The target is a DUF2969 domain-containing protein from Limosilactobacillus: MSKKDKKVEVSVKDIERHNQPVQQIFIGDRLIGEVVTDNERFKAMLISNQSEFYVRSQEEGLEIVLQQYHLHQH

The starting binder is a nanobody (VHH) of 122 residues: QLQLVESGGGLVQAGGSLRLSCTASGFTLYMGWFRQGPGKEREFVASIRYGGSSTYYADSVKGRFTISRDNAKNTLYLQMNSLKSEDTAVYYCATSNYYGADFRDLGDYDYWGKGTRVTVSS

A model of the two together, with the target as the first chain:
């Protein structure tokens, strides 16, 4: 079996919670973070440590979640 | 299954411009353009990350081509300016949802469109 490098599959699921759009971010089947849209503001939240980041866009939130996930891997 | 549909190809005079589009049917983390000229292998043209902050270009197109994306429309663009006869090719849209992929490596892209033909006449 050919071995790929340390590439991990990213997927998203768009849901609505309390009338707010939420983008859930997964590595494989594991939820690792969310980006919540609240009144034209965006908040990224990490599942592992519940850290929150206010960001300027949904895209920035996704990038922060992925960056933080990568930093916490050995 | 994720689908990619390219459009915007055509016949153009050398020095002219074209804008290619590619619409994806779902989430795409990385998107890129590749091309295959007559009798040649498919080669990297440009790629872009989800947030648009990181773009990469083949040396042969730097300064002439601009890649961009509109995530609200799941659409990738390639603005091609100062076209040369060497740019004649079928242009393919490709995507990868793997974090850590090499954006320039054709083997790291999992989904491909059918292509759109660009012909540059001298």
């Amino acid at each position: 079996m050919s071995k790929k490098d340390k590439k991990v599959e990213v997927s998203v699921k768009d849901i609505e919670r309390h009338n707010q759009p939420v983008q859930q971010i997964f590595i494989g089947d594991r939820l690792i973070g969310e980006v919540v849209t609240d009144n034209e503001r965006f908040k990224a939240m990490l599942i592992s440590n519940q850290s929150e980041f206010y960001v300027r866009s949904q895209e920035e939130g996704l990038e922060i979640v992925l960056q933080q996930y990568h930093l916490h891997q050995h | 299954q994720l689908q990619l549909v390219e459009s915007g190809g055509g016949l153009v005079q050398a020095g002219g411009s074209l804008r290619l589009s590619c619409t994806a049917s779902g989430f795409t983390l990385y998107m890129g353009w590749f091309r295959q000229g007559p009798g040649k292998e498919r080669e990297f043209v440009a790629s872009i990350r989800y947030g648009g902050s990181s773009t990469y270009y083949a040396d042969s197109v730097k300064g002439r081509f601009t890649i961009s994306r509109d995530n609200a429309k799941n659409t990738l663009y390639l603005q091609m300016n100062s076209l040369k006869s060497e740019d004649t090719a079928v242009y393919y849209c490709a995507t990868s949802n793997y974090y850590g992929a090499d954006f320039r490596d054709l083997g790291d892209y999992d989904y491909w469109g059918k292509g759109t033909r660009v012909t540059v006449s001298s």

The site combines a target strand, Val10 to Val12, and the residues just before it with a helical surface running from Glu59 to His70. Binder Phe27 and Leu29 rest on the strand, while Asn97, Tyr98 and Tyr99 follow the target chain back toward its Lys7. Binder Tyr50, Gly51, Asn71 and Tyr99 meet the helical surface. Numbering is sequential along each chain and follows no antibody scheme.

All structures and outcomes here are computed, by predicting each complex and assessing its interface, and none is measured.

## Round 1: L29I/R49W

With L29I/R49W in place, the binder is predicted to underperform the running best, here the starting design. Beforehand, binder Leu29 lies against target Val10, and binder Arg49 just grazes target Glu63. The variant cannot be placed reliably on the target, so there are no new contacts to compare and neither swap can be singled out. Both are dropped.

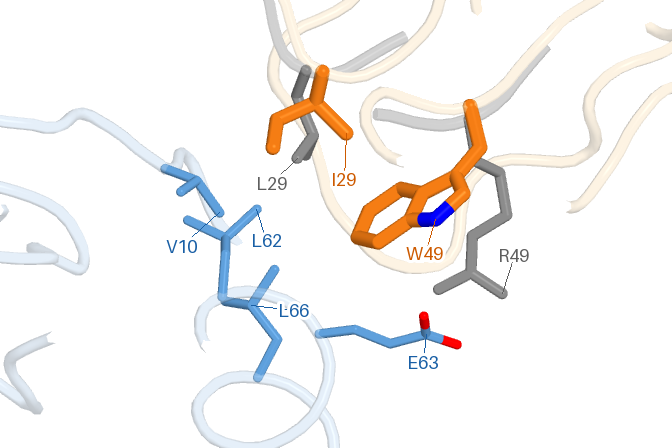
L29I/R49W is shown with target Val10, Leu62, Glu63 and Leu66, with old side chains gray, new ones orange and target residues blue. Here and below, any dashes link polar atoms that lie close in one sampled model; the description keeps to bonds found in a majority of the models.

## Round 2: N97Y/Y98N

Once N97Y/Y98N is in the sequence, affinity is expected to be lower. Binder Asn97 originally forms a backbone-to-backbone hydrogen bond with target Val10, while binder Tyr98 covers target Lys7, Val8 and Glu9. Moving the ring one place along may disturb that pairing, but the modelled complex is too uncertain to tell. The starting design stays.

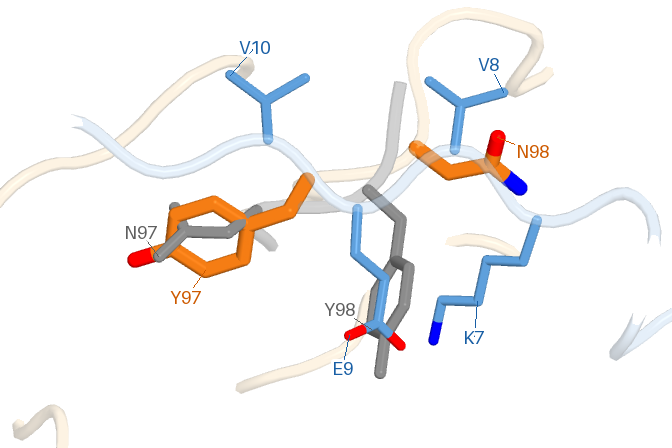
N97Y/Y98N is shown beside target Lys7, Val8, Glu9 and Val10.

## Round 3: G51S/Y98V

The G51S/Y98V variant forms a tighter predicted complex than the running best. Binder Ser51 keeps glycine's backbone hydrogen bond to target Glu63 and adds packing and a side-chain hydrogen bond, its hydroxyl being a natural partner for a carboxylate. Binder Tyr50 also gains a backbone hydrogen bond to that glutamate.

Binder Val98 only brushes target Val8 and Glu9. Binder Tyr99 loses its backbone bond to target Val8, binder Asp108 loses its salt bridge to target Lys7, and binder Asp110 approaches the like charge of target Glu9. The exchange appears worthwhile, though this round cannot divide the credit. Both swaps are kept.

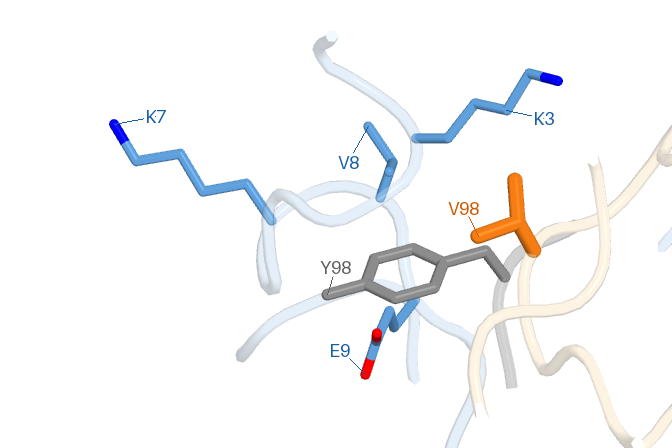
Y98V is shown with target Lys3, Lys7, Val8 and Glu9.

## Round 4: R49N

Relative to the running best, R49N makes the nanobody a better predicted binder. Despite its opposite charge, binder Arg49 makes only glancing contact with target Glu63, whereas Asn49 hydrogen-bonds to it. A compact polar side chain seems to fit here better than a long, charged one. The swap is carried forward.

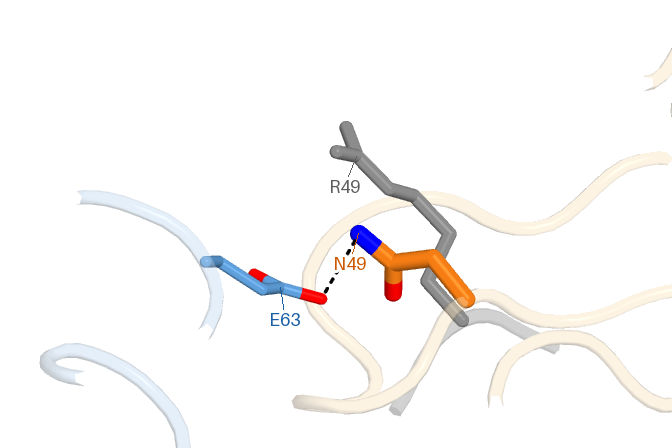
R49N is shown with target Glu63.

## Round 5: Y50W/G107E

Once Y50W/G107E is made, the binder is expected to grip the target far more loosely than the running best does. Binder Trp50 still lies against target Glu59 and Leu62, but loses tyrosine's hydrogen bond to target Gln58 and its packing and backbone bond with target Glu63.

Binder Gly107 makes a backbone hydrogen bond to target Lys4, whereas Glu107 finds no lasting partner. Binder Tyr99 regains its backbone bond to target Val8, evidently without making up the difference. Either swap could be responsible, and neither is kept.

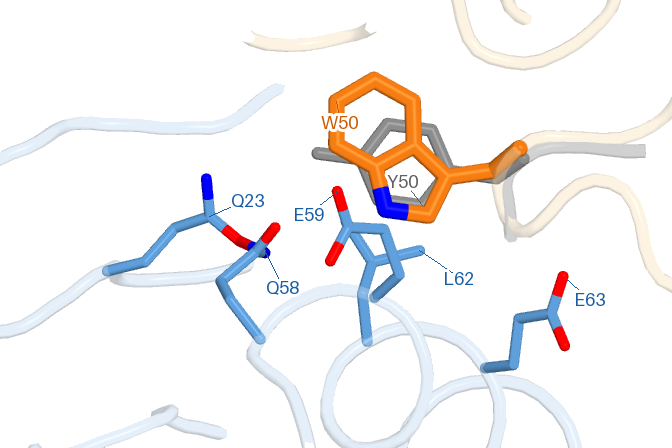
Y50W is shown among target Gln23, Gln58, Glu59, Leu62 and Glu63.

## Round 6: Y50H

With Y50H in place, the binder underperforms the running best in the prediction. Like tryptophan, binder His50 retains contact with target Glu59 and Leu62 while giving up Gln58 and Glu63. A larger and a smaller ring thus lose the same contacts, suggesting that tyrosine's particular shape and hydroxyl suit this spot. Tyr50 stays.

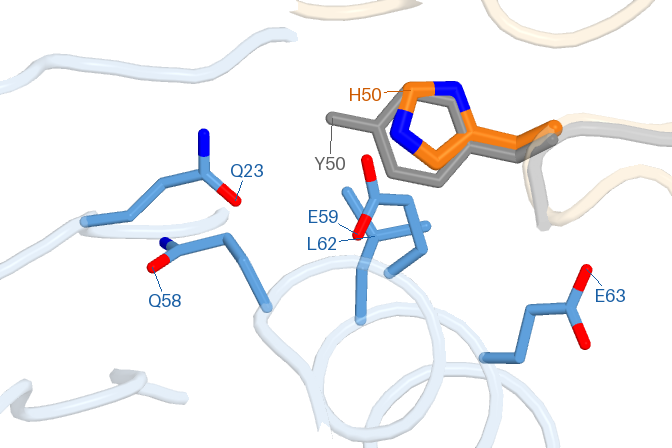
Y50H is shown among target Gln23, Gln58, Glu59, Leu62 and Glu63.

## Round 7: D105K

Once D105K is in the sequence, computed affinity is essentially unchanged. Binder Asp105 has no stable contact, and Lys105 comes near the like charge of target Lys3. Any repulsion seems minor, perhaps because flexible lysines can turn toward water. The swap is not adopted.

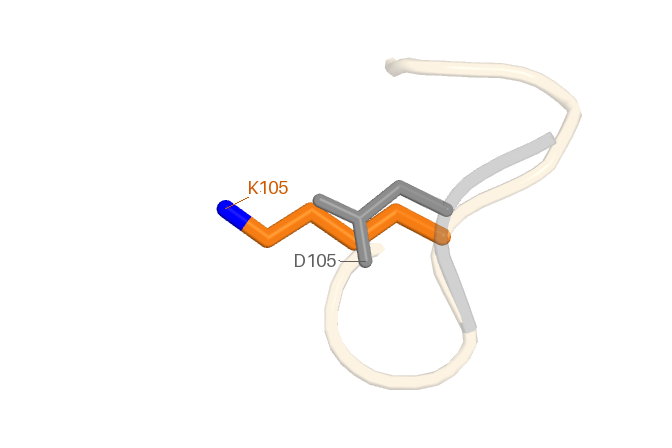
D105K is shown with no target residue near enough to draw.

## Round 8: A101D

The A101D variant is modelled as binding the target more tightly than the running best. Neither alanine nor aspartate at binder position 101 touches the target consistently, so the contacts do not explain the gain. Asp101 joins the running best.

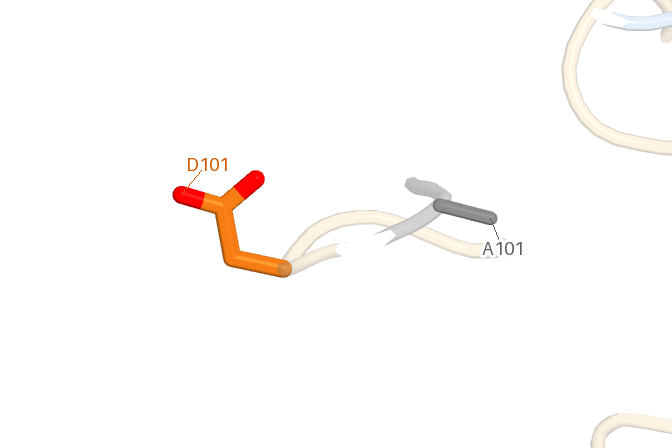
A101D is shown with the old binder laid onto the new pose and no target residue close enough to draw.

## Round 9: V98Y

Relative to the running best, V98Y makes the nanobody a poorer predicted binder. Binder Val98 by now rests against target Lys7, and the restored tyrosine spreads over Val8 and Glu9 as well. However, binder Tyr111 loses its packing on target Glu9, and binder Asp110 no longer sits near that like charge.

This reversal isolates one swap from round 3 and favors valine in the present design. The larger ring may gain its contacts at its neighbors' expense. Val98 stays.

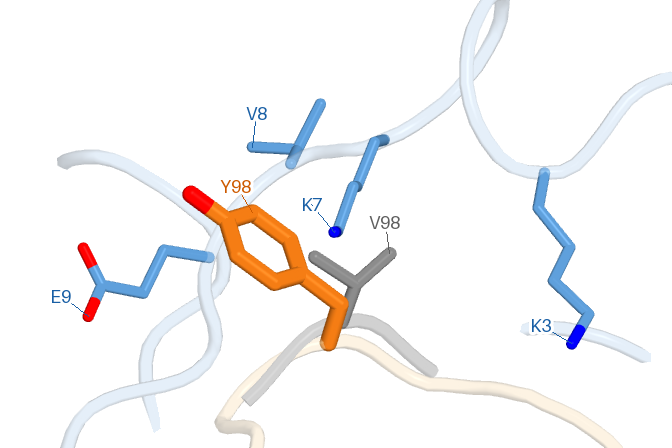
V98Y is shown with target Lys3, Lys7, Val8 and Glu9.

## Round 10: G100R

Once G100R is made, the binder is predicted to grip the target more tightly than the running best does. Binder position 100 has no persistent contact before or after. Elsewhere, new packing appears between binder Val98 and target Val8, binder Tyr99 and target Gln67, and binder Asp110 and target Lys4. Replacing a flexible glycine may settle the loop in a more useful shape. Arg100 is kept.

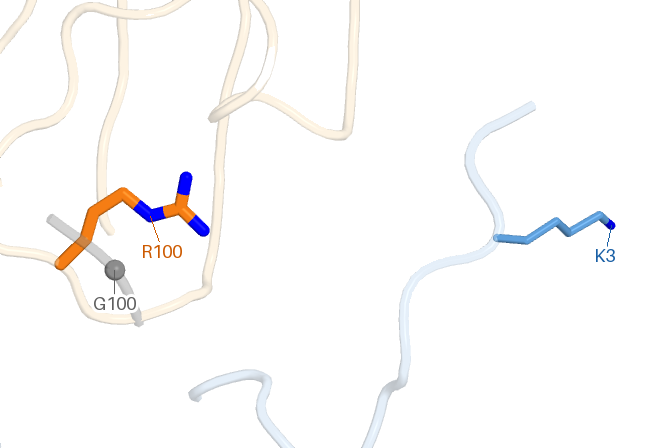
G100R is shown with target Lys3.

## Round 11: L106V

With L106V in place, the binder roughly matches the running best in predicted affinity. Neither side chain holds a contact with the target. Binder Asn49 loses its hydrogen bond to target Glu63, binder Tyr50 its packing there, and binder Tyr99 its contact with target Gln67, all at little apparent cost. Leu106 stays.

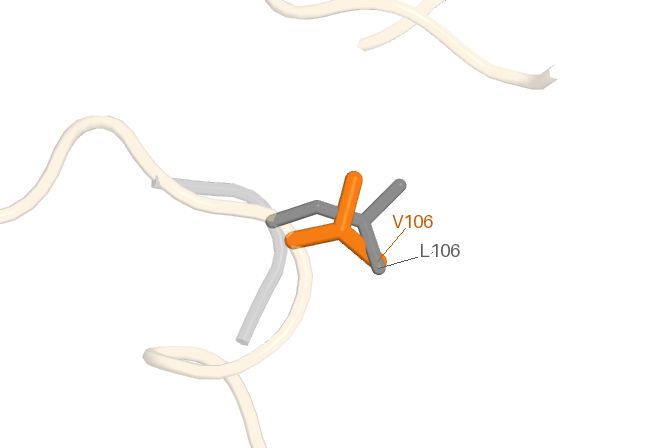
L106V is shown with no target residue in drawing range.

## Round 12: N97K/G107Q

Once N97K/G107Q is in the sequence, affinity is expected to stay about the same. Binder Lys97 preserves asparagine's packing on target Glu9 and its backbone bond to target Val10, which needs no particular side-chain group. Binder Gln107 gives up glycine's now faint contact with target Lys4.

Binder Asn49 and Tyr50 lose the same contacts as in round 11, and binder Asn71 loses its hydrogen bond to target Glu59. The gain in round 4 may therefore owe something to removing arginine, beyond the new hydrogen bond. Neither swap is kept.

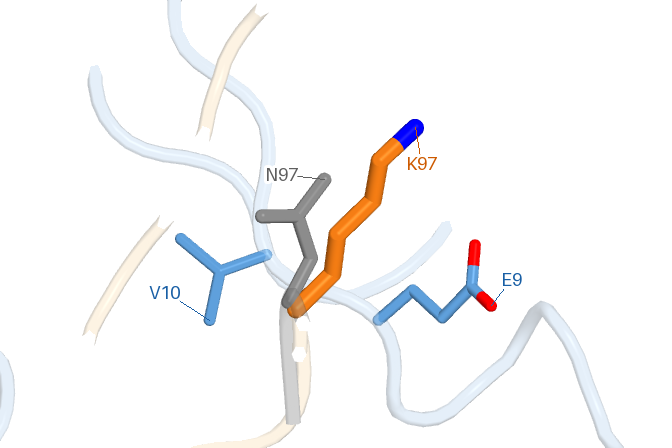
N97K is shown beside target Glu9 and Val10.

## Round 13: Y99S

The Y99S variant forms a weaker predicted complex than the running best. Binder Tyr99 spans target Leu66, Gln67 and His70, while Ser99 reaches only the histidine, touching it and hydrogen-bonding to it. That bond apparently cannot replace a broad ring lying across the helix. Tyr99 stays.

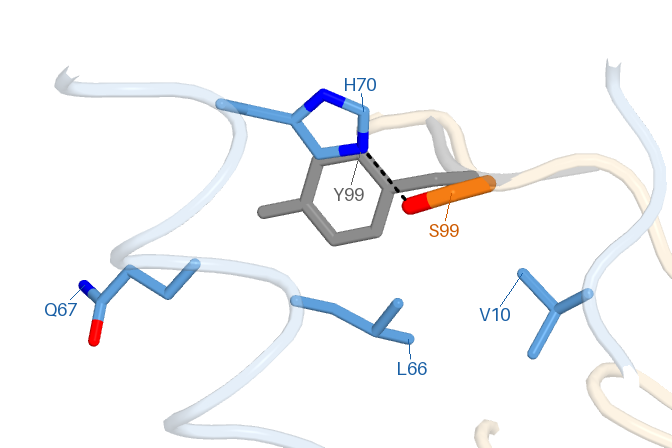
Y99S is shown with target Val10, Leu66, Gln67 and His70.

## Round 14: S54T

Relative to the running best, S54T gives a roughly equivalent binder in the prediction. Neither residue at binder position 54 engages the target steadily, so the added methyl group probably has little to act on. Ser54 is retained.

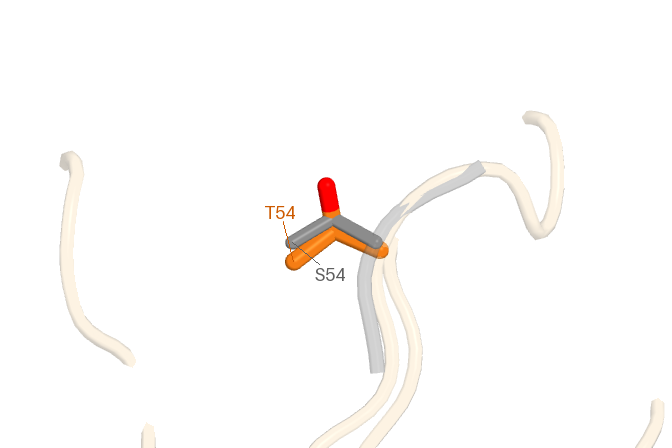
S54T is shown with no target residue near enough to draw.

## Round 15: Y99T/D110N

Once Y99T/D110N is made, the binder's computed grip is far looser than that of the running best. Binder Thr99 contacts target Leu66 and His70 and hydrogen-bonds to the latter, but loses Gln67. Binder Asn110 removes the like charge near target Glu9, yet loses aspartate's packing on target Lys4 and only skims Met1 and Glu9.

New packing of binder Val98 on target Glu9 and binder Tyr111 on target Met1 does not compensate. Round 13 suggests that losing the ring contributes, but the share of D110N is unknown. Both swaps are dropped.

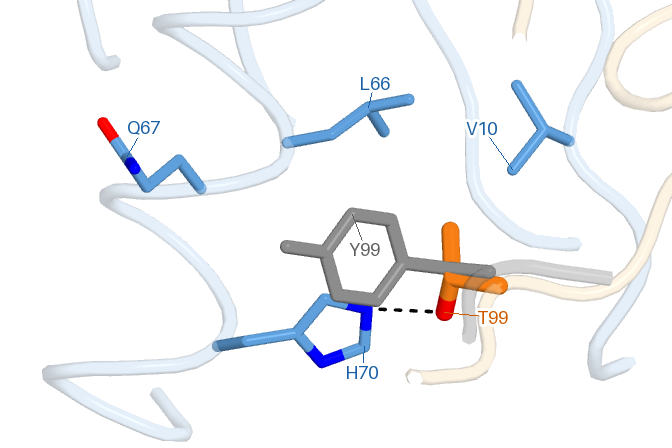
Y99T is shown with target Val10, Leu66, Gln67 and His70.

## Round 16: T28S

With T28S in place, the binder is predicted to perform about as well as the running best. Binder position 28 makes no sustained contact in either form. Packing of binder Tyr50 on target Glu63 and binder Tyr99 on target Gln67 again lapses without a clear penalty. Thr28 stays.

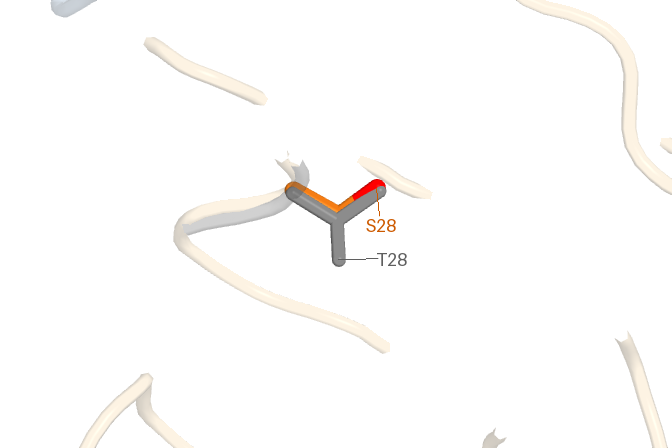
T28S is shown with no target residue close enough to draw.

## The final design

The best design overall carries R49N/G51S/Y98V/G100R/A101D: QLQLVESGGGLVQAGGSLRLSCTASGFTLYMGWFRQGPGKEREFVASINYSGSSTYYADSVKGRFTISRDNAKNTLYLQMNSLKSEDTAVYYCATSNVYRDDFRDLGDYDYWGKGTRVTVSS

It is predicted to bind far better than the starting design, and its interface is modelled with confidence.

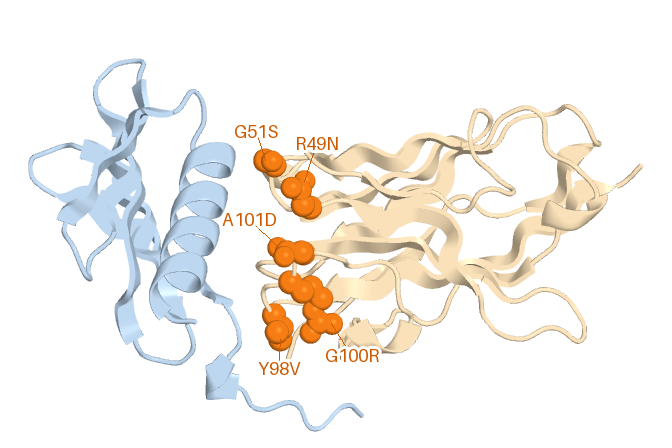
The whole final complex is shown with the target pale blue, the binder pale orange and side chains that differ from the start as orange spheres.

The predictions favor a binder that holds both strand and helix. On the strand side, hydrophobic binder Phe27 and Leu29 cover target Val10 and reach across to Leu62 and Leu66, although neither is tested alone. Binder position 97 bonds to target Val10 through its backbone, as either asparagine or lysine. Compact valine is preferred to tyrosine at binder position 98, perhaps leaving binder Tyr111 room to meet target Glu9.

On the helix, the favored design surrounds target Glu63 with small hydrogen-bonding residues at binder positions 49 and 51 and a tyrosine between them, while binder Asn71 bonds to target Glu59. Binder Tyr99 supplies a broad ring against target Leu66 and His70. Binder Arg100 and Asp101 are also favored, despite having no stable contacts of their own.

The predictions argue against replacing binder Tyr50 with another ring or shrinking Tyr99 to a small polar residue, even when doing so brings a new hydrogen bond.